# Interface edits in a minibinder against a DUF4442 domain-containing protein

The target was a DUF4442 domain-containing protein.

Target sequence: MSSEFPGDPAPPDPAPPWPPSLPVGNIPAMTTEQMPIGDMLAATVPMVRTLNLEFLETTADRAVLRLPDQPDYHNHIAGPHAGAMFTLAESASGAIVLTAFGDQLSRAVPLAVRAEIDYKKVAKGPVTATATLGRPAVDVVAELDAGGRPEFPVTIEIQRESDGAVTGVMTVVWTLRPNS

Starting binder sequence: SEELRKRFERAAEVARQVFAETPEVDDFSPDIAIAAGIFRAFVEHGGKPSDEEVAKAIADVLKRN

Structure prediction before any mutation:
Amino acid sequence: MSSEFPGDPAPPDPAPPWPPSLPVGNIPAMTTEQMPIGDMLAATVPMVRTLNLEFLETTADRAVLRLPDQPDYHNHIAGPHAGAMFTLAESASGAIVLTAFGDQLSRAVPLAVRAEIDYKKVAKGPVTATATLGRPAVDVVAELDAGGRPEFPVTIEIQRESDGAVTGVMTVVWTLRPNS
Amino acid sequence: SEELRKRFERAAEVARQVFAETPEVDDFSPDIAIAAGIFRAFVEHGGKPSDEEVAKAIADVLKRN
């Protein structure tokens, strides 16, 4: 009988510890501000890895991601494909939601409601997406505290790196669904 | 770090298993909810959640309210 068939679930073997290991006390060792959002998303979301998205800034106030210039993701004129720009902006939107509301995740689940994108100037070369909240986080949290299910927009600007011109603007509407 | 990356990758593997075993989850897009569950599990368990701790966090985010 292999160990895969015990009468109760066996605990997993501990993975090798982080180098260096922190002492495990009776308090949590990691805060929401210490969470490496970019590393987590790259490790857990295949599309983020496939597009080689780079996380330049991940704070509570903004998320900045970069799509490198990559021939495999070009359109017919050697600019980034419109779908790659959509994925870049959508990823930046998810990143700001996790960073801005990381301390709310024990009591609410973020869900995307809808997204729209306007394509602007021609995109060529690397592009960046800058995501920001369209409502102050404190107001969203206050609505959650009051027993509501708040909605809030995230605005994402896509800029070409060569001169900073805006090549697209995405809006994603999010909600925080309270845990029952 | 390389060890943290491996722990995130393991957590994603656990999340996929929980999602596959949750037959009533068909009426919303769970992708960021799952990322939020992984985020929560890591914060609550000092960057070293067990598979069971990850699975519980994922199961919680997949529940309907």

Nothing was measured in the laboratory: all structures and outcomes were computational predictions.

## F39→M/V43→L

The mutant F39→M/V43→L was a better predicted binder than the starting design. In binder helix 2, methionine kept the phenylalanine's contacts with target T32, M35, I37, M40, L98 and L105, giving up G102. Leucine left target T32 to lie against M30, T31, M35 and G102, and formed a backbone hydrogen bond with M30. Its longer reach may have helped, although neither edit was tested alone. This mutant became the reference, the design on which further edits were made and judged.

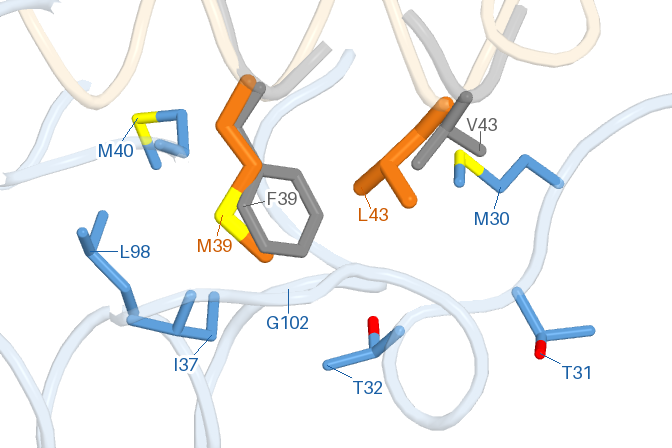
F39→M/V43→L near target M30, T31, I37, M40 and L98, with old side chains gray, new ones orange and target residues blue. Dashes in these pictures mark polar contacts in a single prediction; the text goes by what most predictions agree on, which may be fewer bonds.

## F8→L/N65→T

F8→L/N65→T was predicted to be tolerated, without displacing the reference. In binder helix 1, F8 had spanned target M35, P36, D39, M40 and A43, whereas leucine retained only M40. At the binder's C-terminus, threonine lost the hydrogen bond to the backbone of target P178. The lost contacts carried surprisingly little apparent cost.

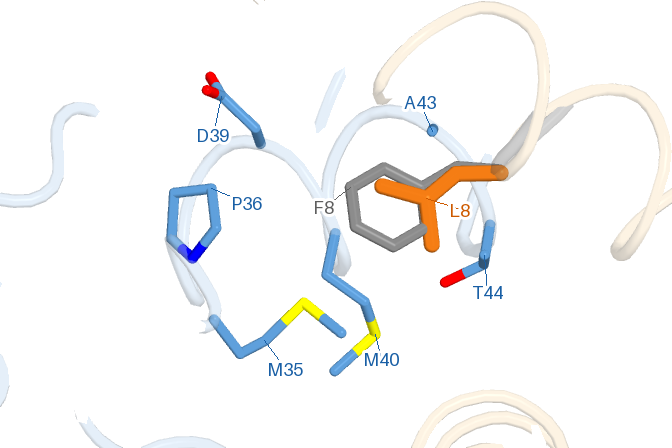
F8→L beside target M35, P36, D39, M40 and A43.

## D31→K/L43→S

Predicted affinity decreased with D31→K/L43→S. Lysine formed a salt bridge with target E90, which the aspartate had only grazed. Serine still hydrogen-bonded to the backbone of target M30 but lost the leucine's packing. That nonpolar contact was probably worth more than the new charge pair and the hydrogen bonds gained by binder R40.

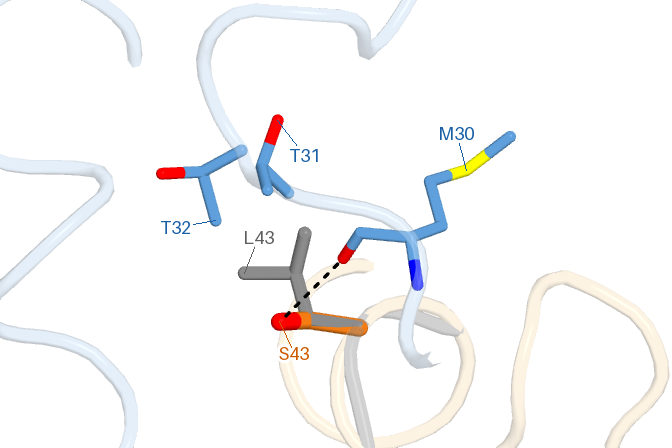
L43→S near target M30, T31 and T32, with the old binder superimposed on the new pose.

## A33→V/L43→F

The calculation strongly disfavored A33→V/L43→F. Valine pressed against target V109, on a strand that alanine had only approached. Phenylalanine added target T32 to the leucine's contacts but lost the backbone hydrogen bond with M30. Extra bulk at either position may have disturbed the seating of binder helix 2.

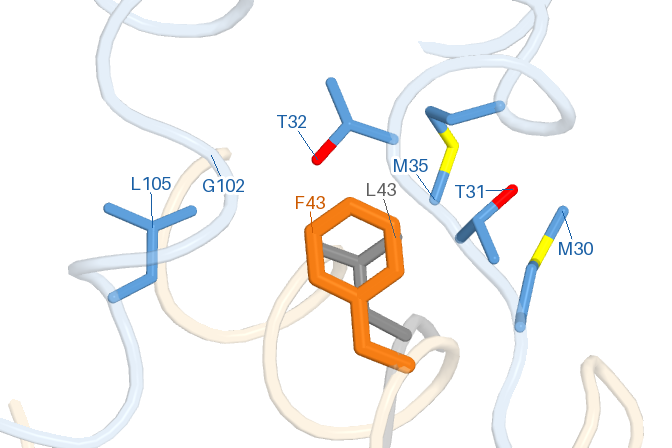
L43→F among target M30, T31, T32, M35 and G102.

## R5→W/F28→D

R5→W/F28→D gave a poorer predicted binder. Tryptophan covered target D39, A42 and A43, where arginine had made little contact. In the binder loop, however, aspartate did not replace the packing of F28 against target L111. Losing this hydrophobic pairing plausibly outweighed any gain on helix 1.

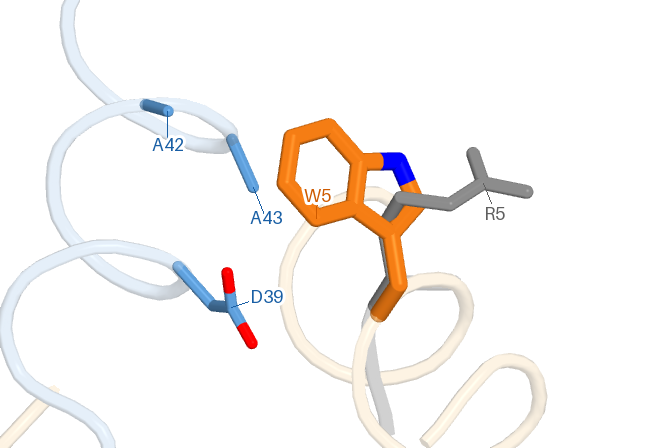
R5→W beside target D39, A42 and A43.

## D31→Y/E44→L

The pair D31→Y/E44→L was predicted to be damaging. Tyrosine, like the aspartate before it, only skimmed target E90, and leucine lost the glutamate's marginal contact with target S106. Both edits removed negative charge from binder helix 2, but such small contact changes did not explain the result.

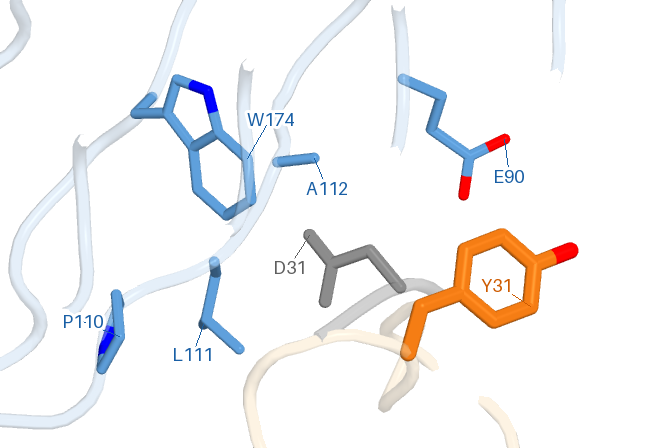
D31→Y near target E90, L111 and W174.

## L4→E/H45→N

Predicted affinity was essentially unchanged by L4→E/H45→N, and the reference was retained. Glutamate preserved the leucine's contact with target P36, despite bringing a like charge near D39. Asparagine, like histidine, stayed at the fringe of the target loop around P28. Both binder positions appeared peripheral enough to accept these polar residues.

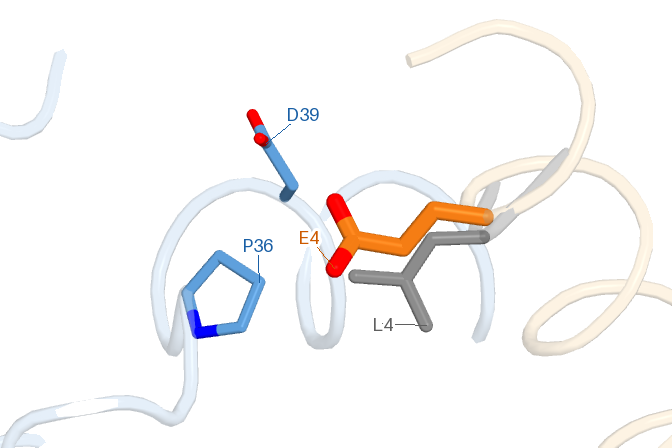
L4→E beside target P36 and D39.

## F8→A

The single edit F8→A was predicted to be severely damaging. Alanine kept only target M40 from the broad patch under the ring, and binder M39 also lost contact with that residue. Leucine had likewise retained only target M40 yet had been tolerated, suggesting that binder position 8 needed hydrophobic volume more than an aromatic ring as such.

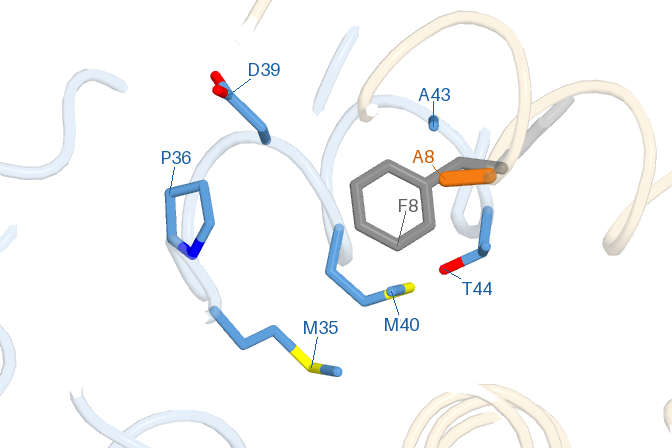
F8→A facing target M35, P36, D39, M40 and A43.

## R5→Y/D60→E

R5→Y/D60→E was favored by the calculation and became the reference. Tyrosine lay across target D39, A42 and A43, as tryptophan had, but with binder F28 still present. In helix 3, glutamate kept the backbone hydrogen bond to target R177 and also reached N179, while binder R40 gained a hydrogen bond to the backbone of target S106. The ring's broad face, the longer acidic side chain, or both could have contributed.

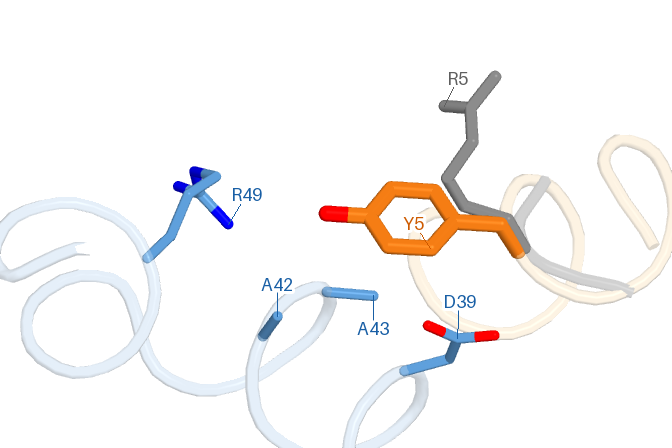
R5→Y near target D39, A42, A43 and R49.

## L43→M

L43→M was neutral in the calculation and was not carried forward. Methionine preserved the backbone hydrogen bond with target M30 and the contacts with T31 and G102, while trading packing against M30 and M35 for T32. A flexible nonpolar side chain of similar size seemed an adequate substitute.

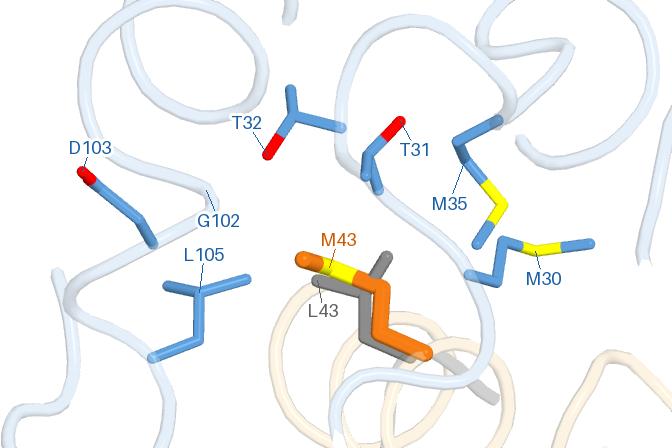
L43→M among target M30, T31, T32, M35 and G102.

## M39→I/R40→M

With M39→I/R40→M, predicted affinity decreased sharply. The shorter, β-branched isoleucine no longer reached target T32 or I37. Methionine at binder position 40 stayed against target L105 and S106 but lacked the arginine's hydrogen bond. Binder L43 and E60 also lost their backbone hydrogen bonds to the target, suggesting a disturbance that spread beyond the edited pair.

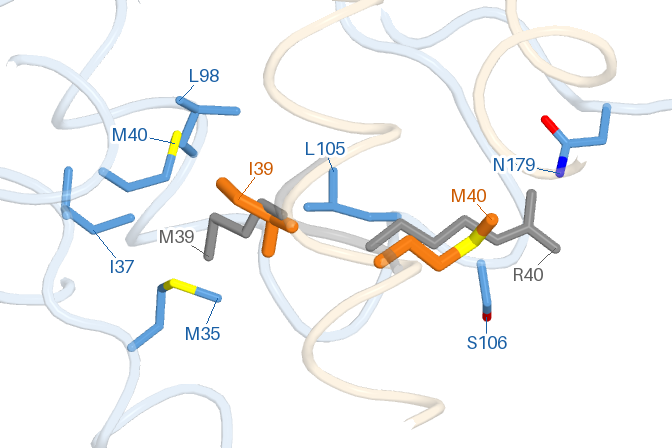
M39→I/R40→M near target M35, I37, M40, L105 and S106.

## A33→I/G47→N

A33→I/G47→N was a poorer predicted binder than the reference. Isoleucine engaged target V109 and L111, but binder F28 lost target L111 and binder F8 lost target A43. Asparagine, like the loop glycine it replaced, scarcely met target M30. As with the earlier valine, a larger residue at binder position 33 may have displaced useful contacts, though neither was tested alone.

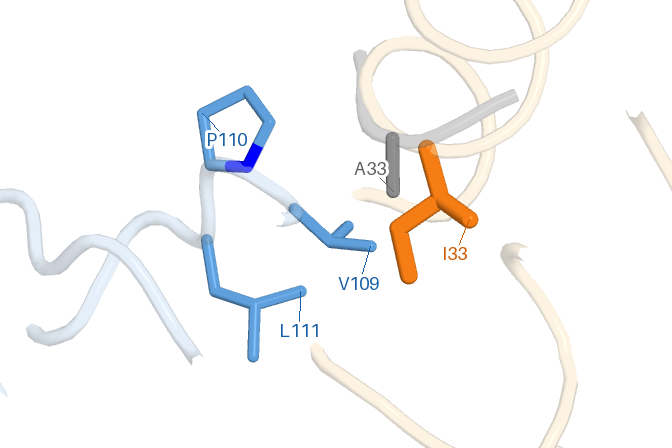
A33→I beside target V109, P110 and L111.

## A12→K

The edit A12→K was predicted to be tolerated but was not adopted. Lysine maintained the alanine's contact with target T44, perhaps through the nonpolar stem of its side chain. Elsewhere, binder M39 lost contact with target T32 and binder N65 lost its hydrogen bond to target P178, without evident penalty.

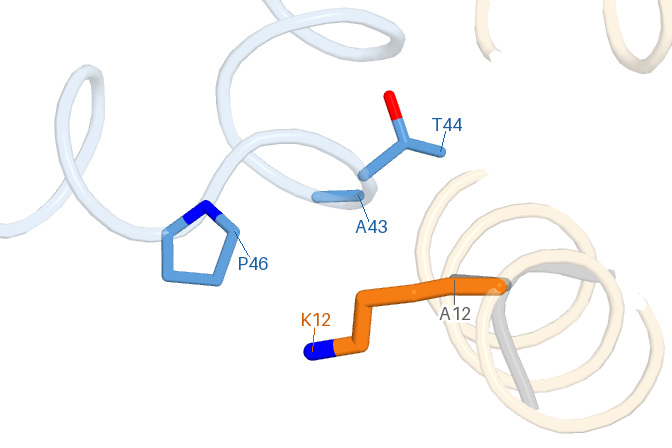
A12→K near target A43, T44 and P46.

## A12→G/M39→R

A12→G/M39→R was heavily disfavored by the calculation. Arginine hydrogen-bonded to the backbone of target G102 but abandoned the methionine's contacts with T32, I37, L98 and L105. Placing a charge in this largely nonpolar site was probably costly. Glycine also nearly lost contact with target T44 and may have destabilized binder helix 1.

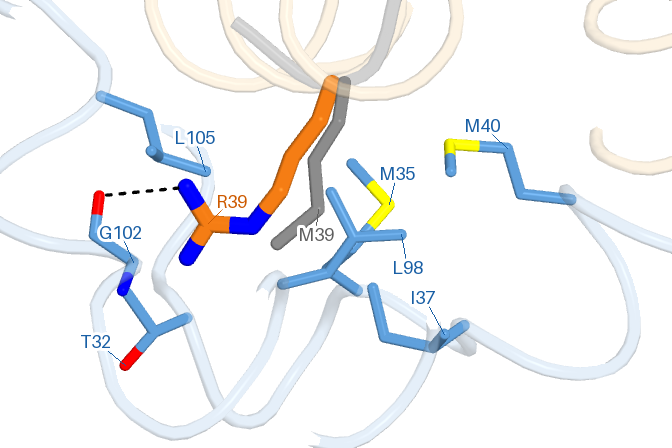
M39→R among target M35, I37, M40, L98, G102 and L105.

## A35→K/E60→H

Predicted affinity decreased for A35→K/E60→H. Lysine reached target V45, whereas alanine had sat lightly against M40 and L41. Histidine gained a hydrogen bond to target N179 but lost the backbone bond to R177. Binder I32, I38 and M39 all shed contacts, so accommodating the long lysine may have shifted helix 2.

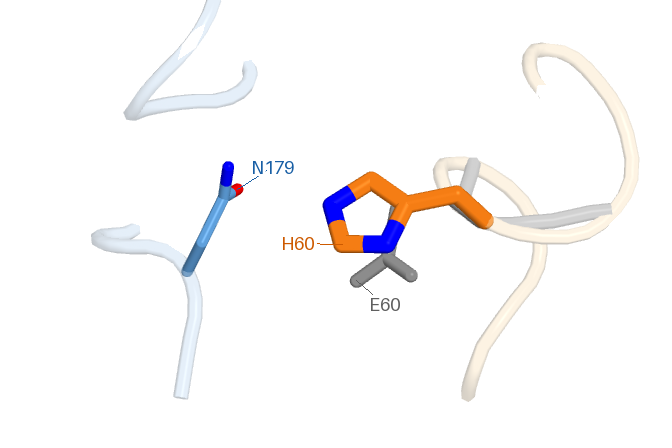
E60→H beside target N179, with the old binder superimposed on the new pose.

## I32→W

I32→W was predicted to be advantageous, and this mutant became the reference. Isoleucine, early in binder helix 2, had contacted target G94 and W174. Tryptophan kept both, extended to E90, S91 and L98, and hydrogen-bonded to E90. The indole probably suited the space over target G94, which has no side chain, while offering a donor to the nearby carboxylate. The gain came despite lost hydrogen bonds from binder R40 and E60.

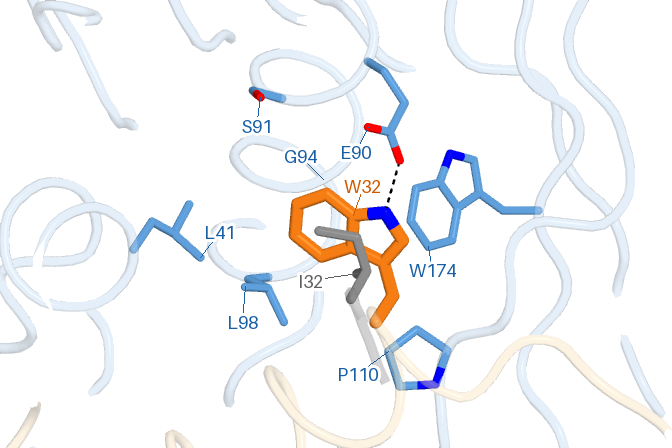
I32→W among target E90, S91, G94, L98 and W174.

## W32→V

W32→V produced a poorer predicted binder. Valine touched only target G94 and W174, losing the wider packing and the hydrogen bond to E90. Binder R40 and E60 recovered their hydrogen bonds without making up the difference, which supported the inference that filling this site mattered more.

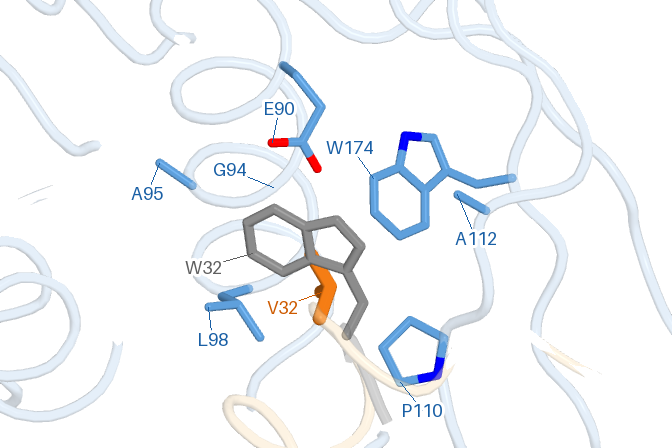
W32→V near target E90, G94, L98 and W174.

## K56→R

K56→R left predicted affinity about the same, and the reference stood. Neither side chain made lasting contact with the target from this position in binder helix 3, and the exchange preserved the positive charge.

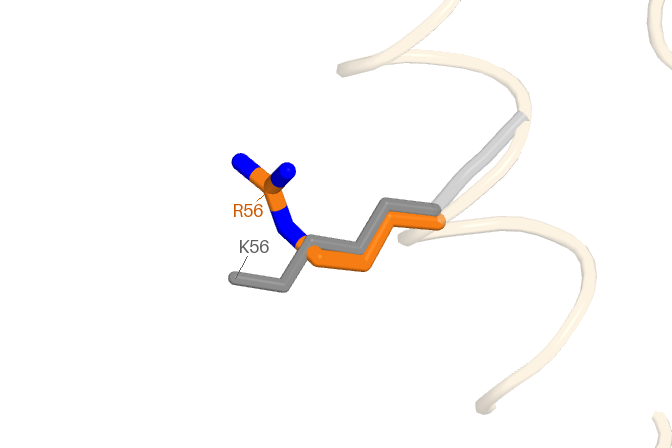
K56→R, with no target residue close enough to be drawn.

## The final design and what the predictions favored

The best design carried R5→Y/I32→W/F39→M/V43→L/D60→E. It was a far better predicted binder than the starting design, and its interface was modelled with confidence.

Final binder sequence: SEELYKRFERAAEVARQVFAETPEVDDFSPDWAIAAGIMRAFLEHGGKPSDEEVAKAIAEVLKRN

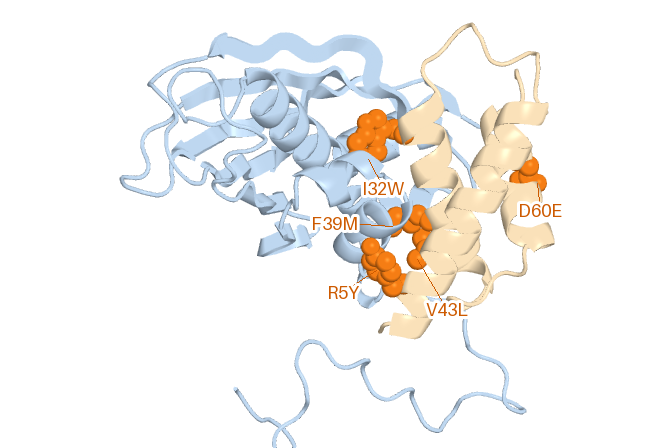
The final complex, with the target pale blue, the binder pale orange and side chains that differ from the start as orange spheres.

The predictions favored a largely hydrophobic interface centered on binder helix 2. The clearest preference was for tryptophan at position 32, covering target G94, L98 and W174 and hydrogen-bonding to E90. Binder position 39 was best served by flexible, nonpolar methionine against target M35, I37, M40, L98 and L105, although it was only examined in paired edits. Position 43 accepted leucine or methionine, each with a backbone hydrogen bond to target M30.

On helix 1, the calculation favored a substantial hydrophobic residue, phenylalanine or leucine, at position 8. Paired edits gave less direct support for binder Y5 over target D39, A42 and A43, binder F28 against target L111, binder R40 beside target S106, and glutamate at position 60. Positions 4, 12, 45, 56 and 65 each tolerated a polar replacement.

The predictions argued against shrinking binder position 8 to alanine or 32 to valine. More tentatively, they disfavored charge or β-branching at 39, serine or phenylalanine at 43, aspartate at 28, and added bulk at 33 or 35. New hydrogen bonds or a salt bridge did not rescue predicted affinity in mutants that gave up much of the central nonpolar packing.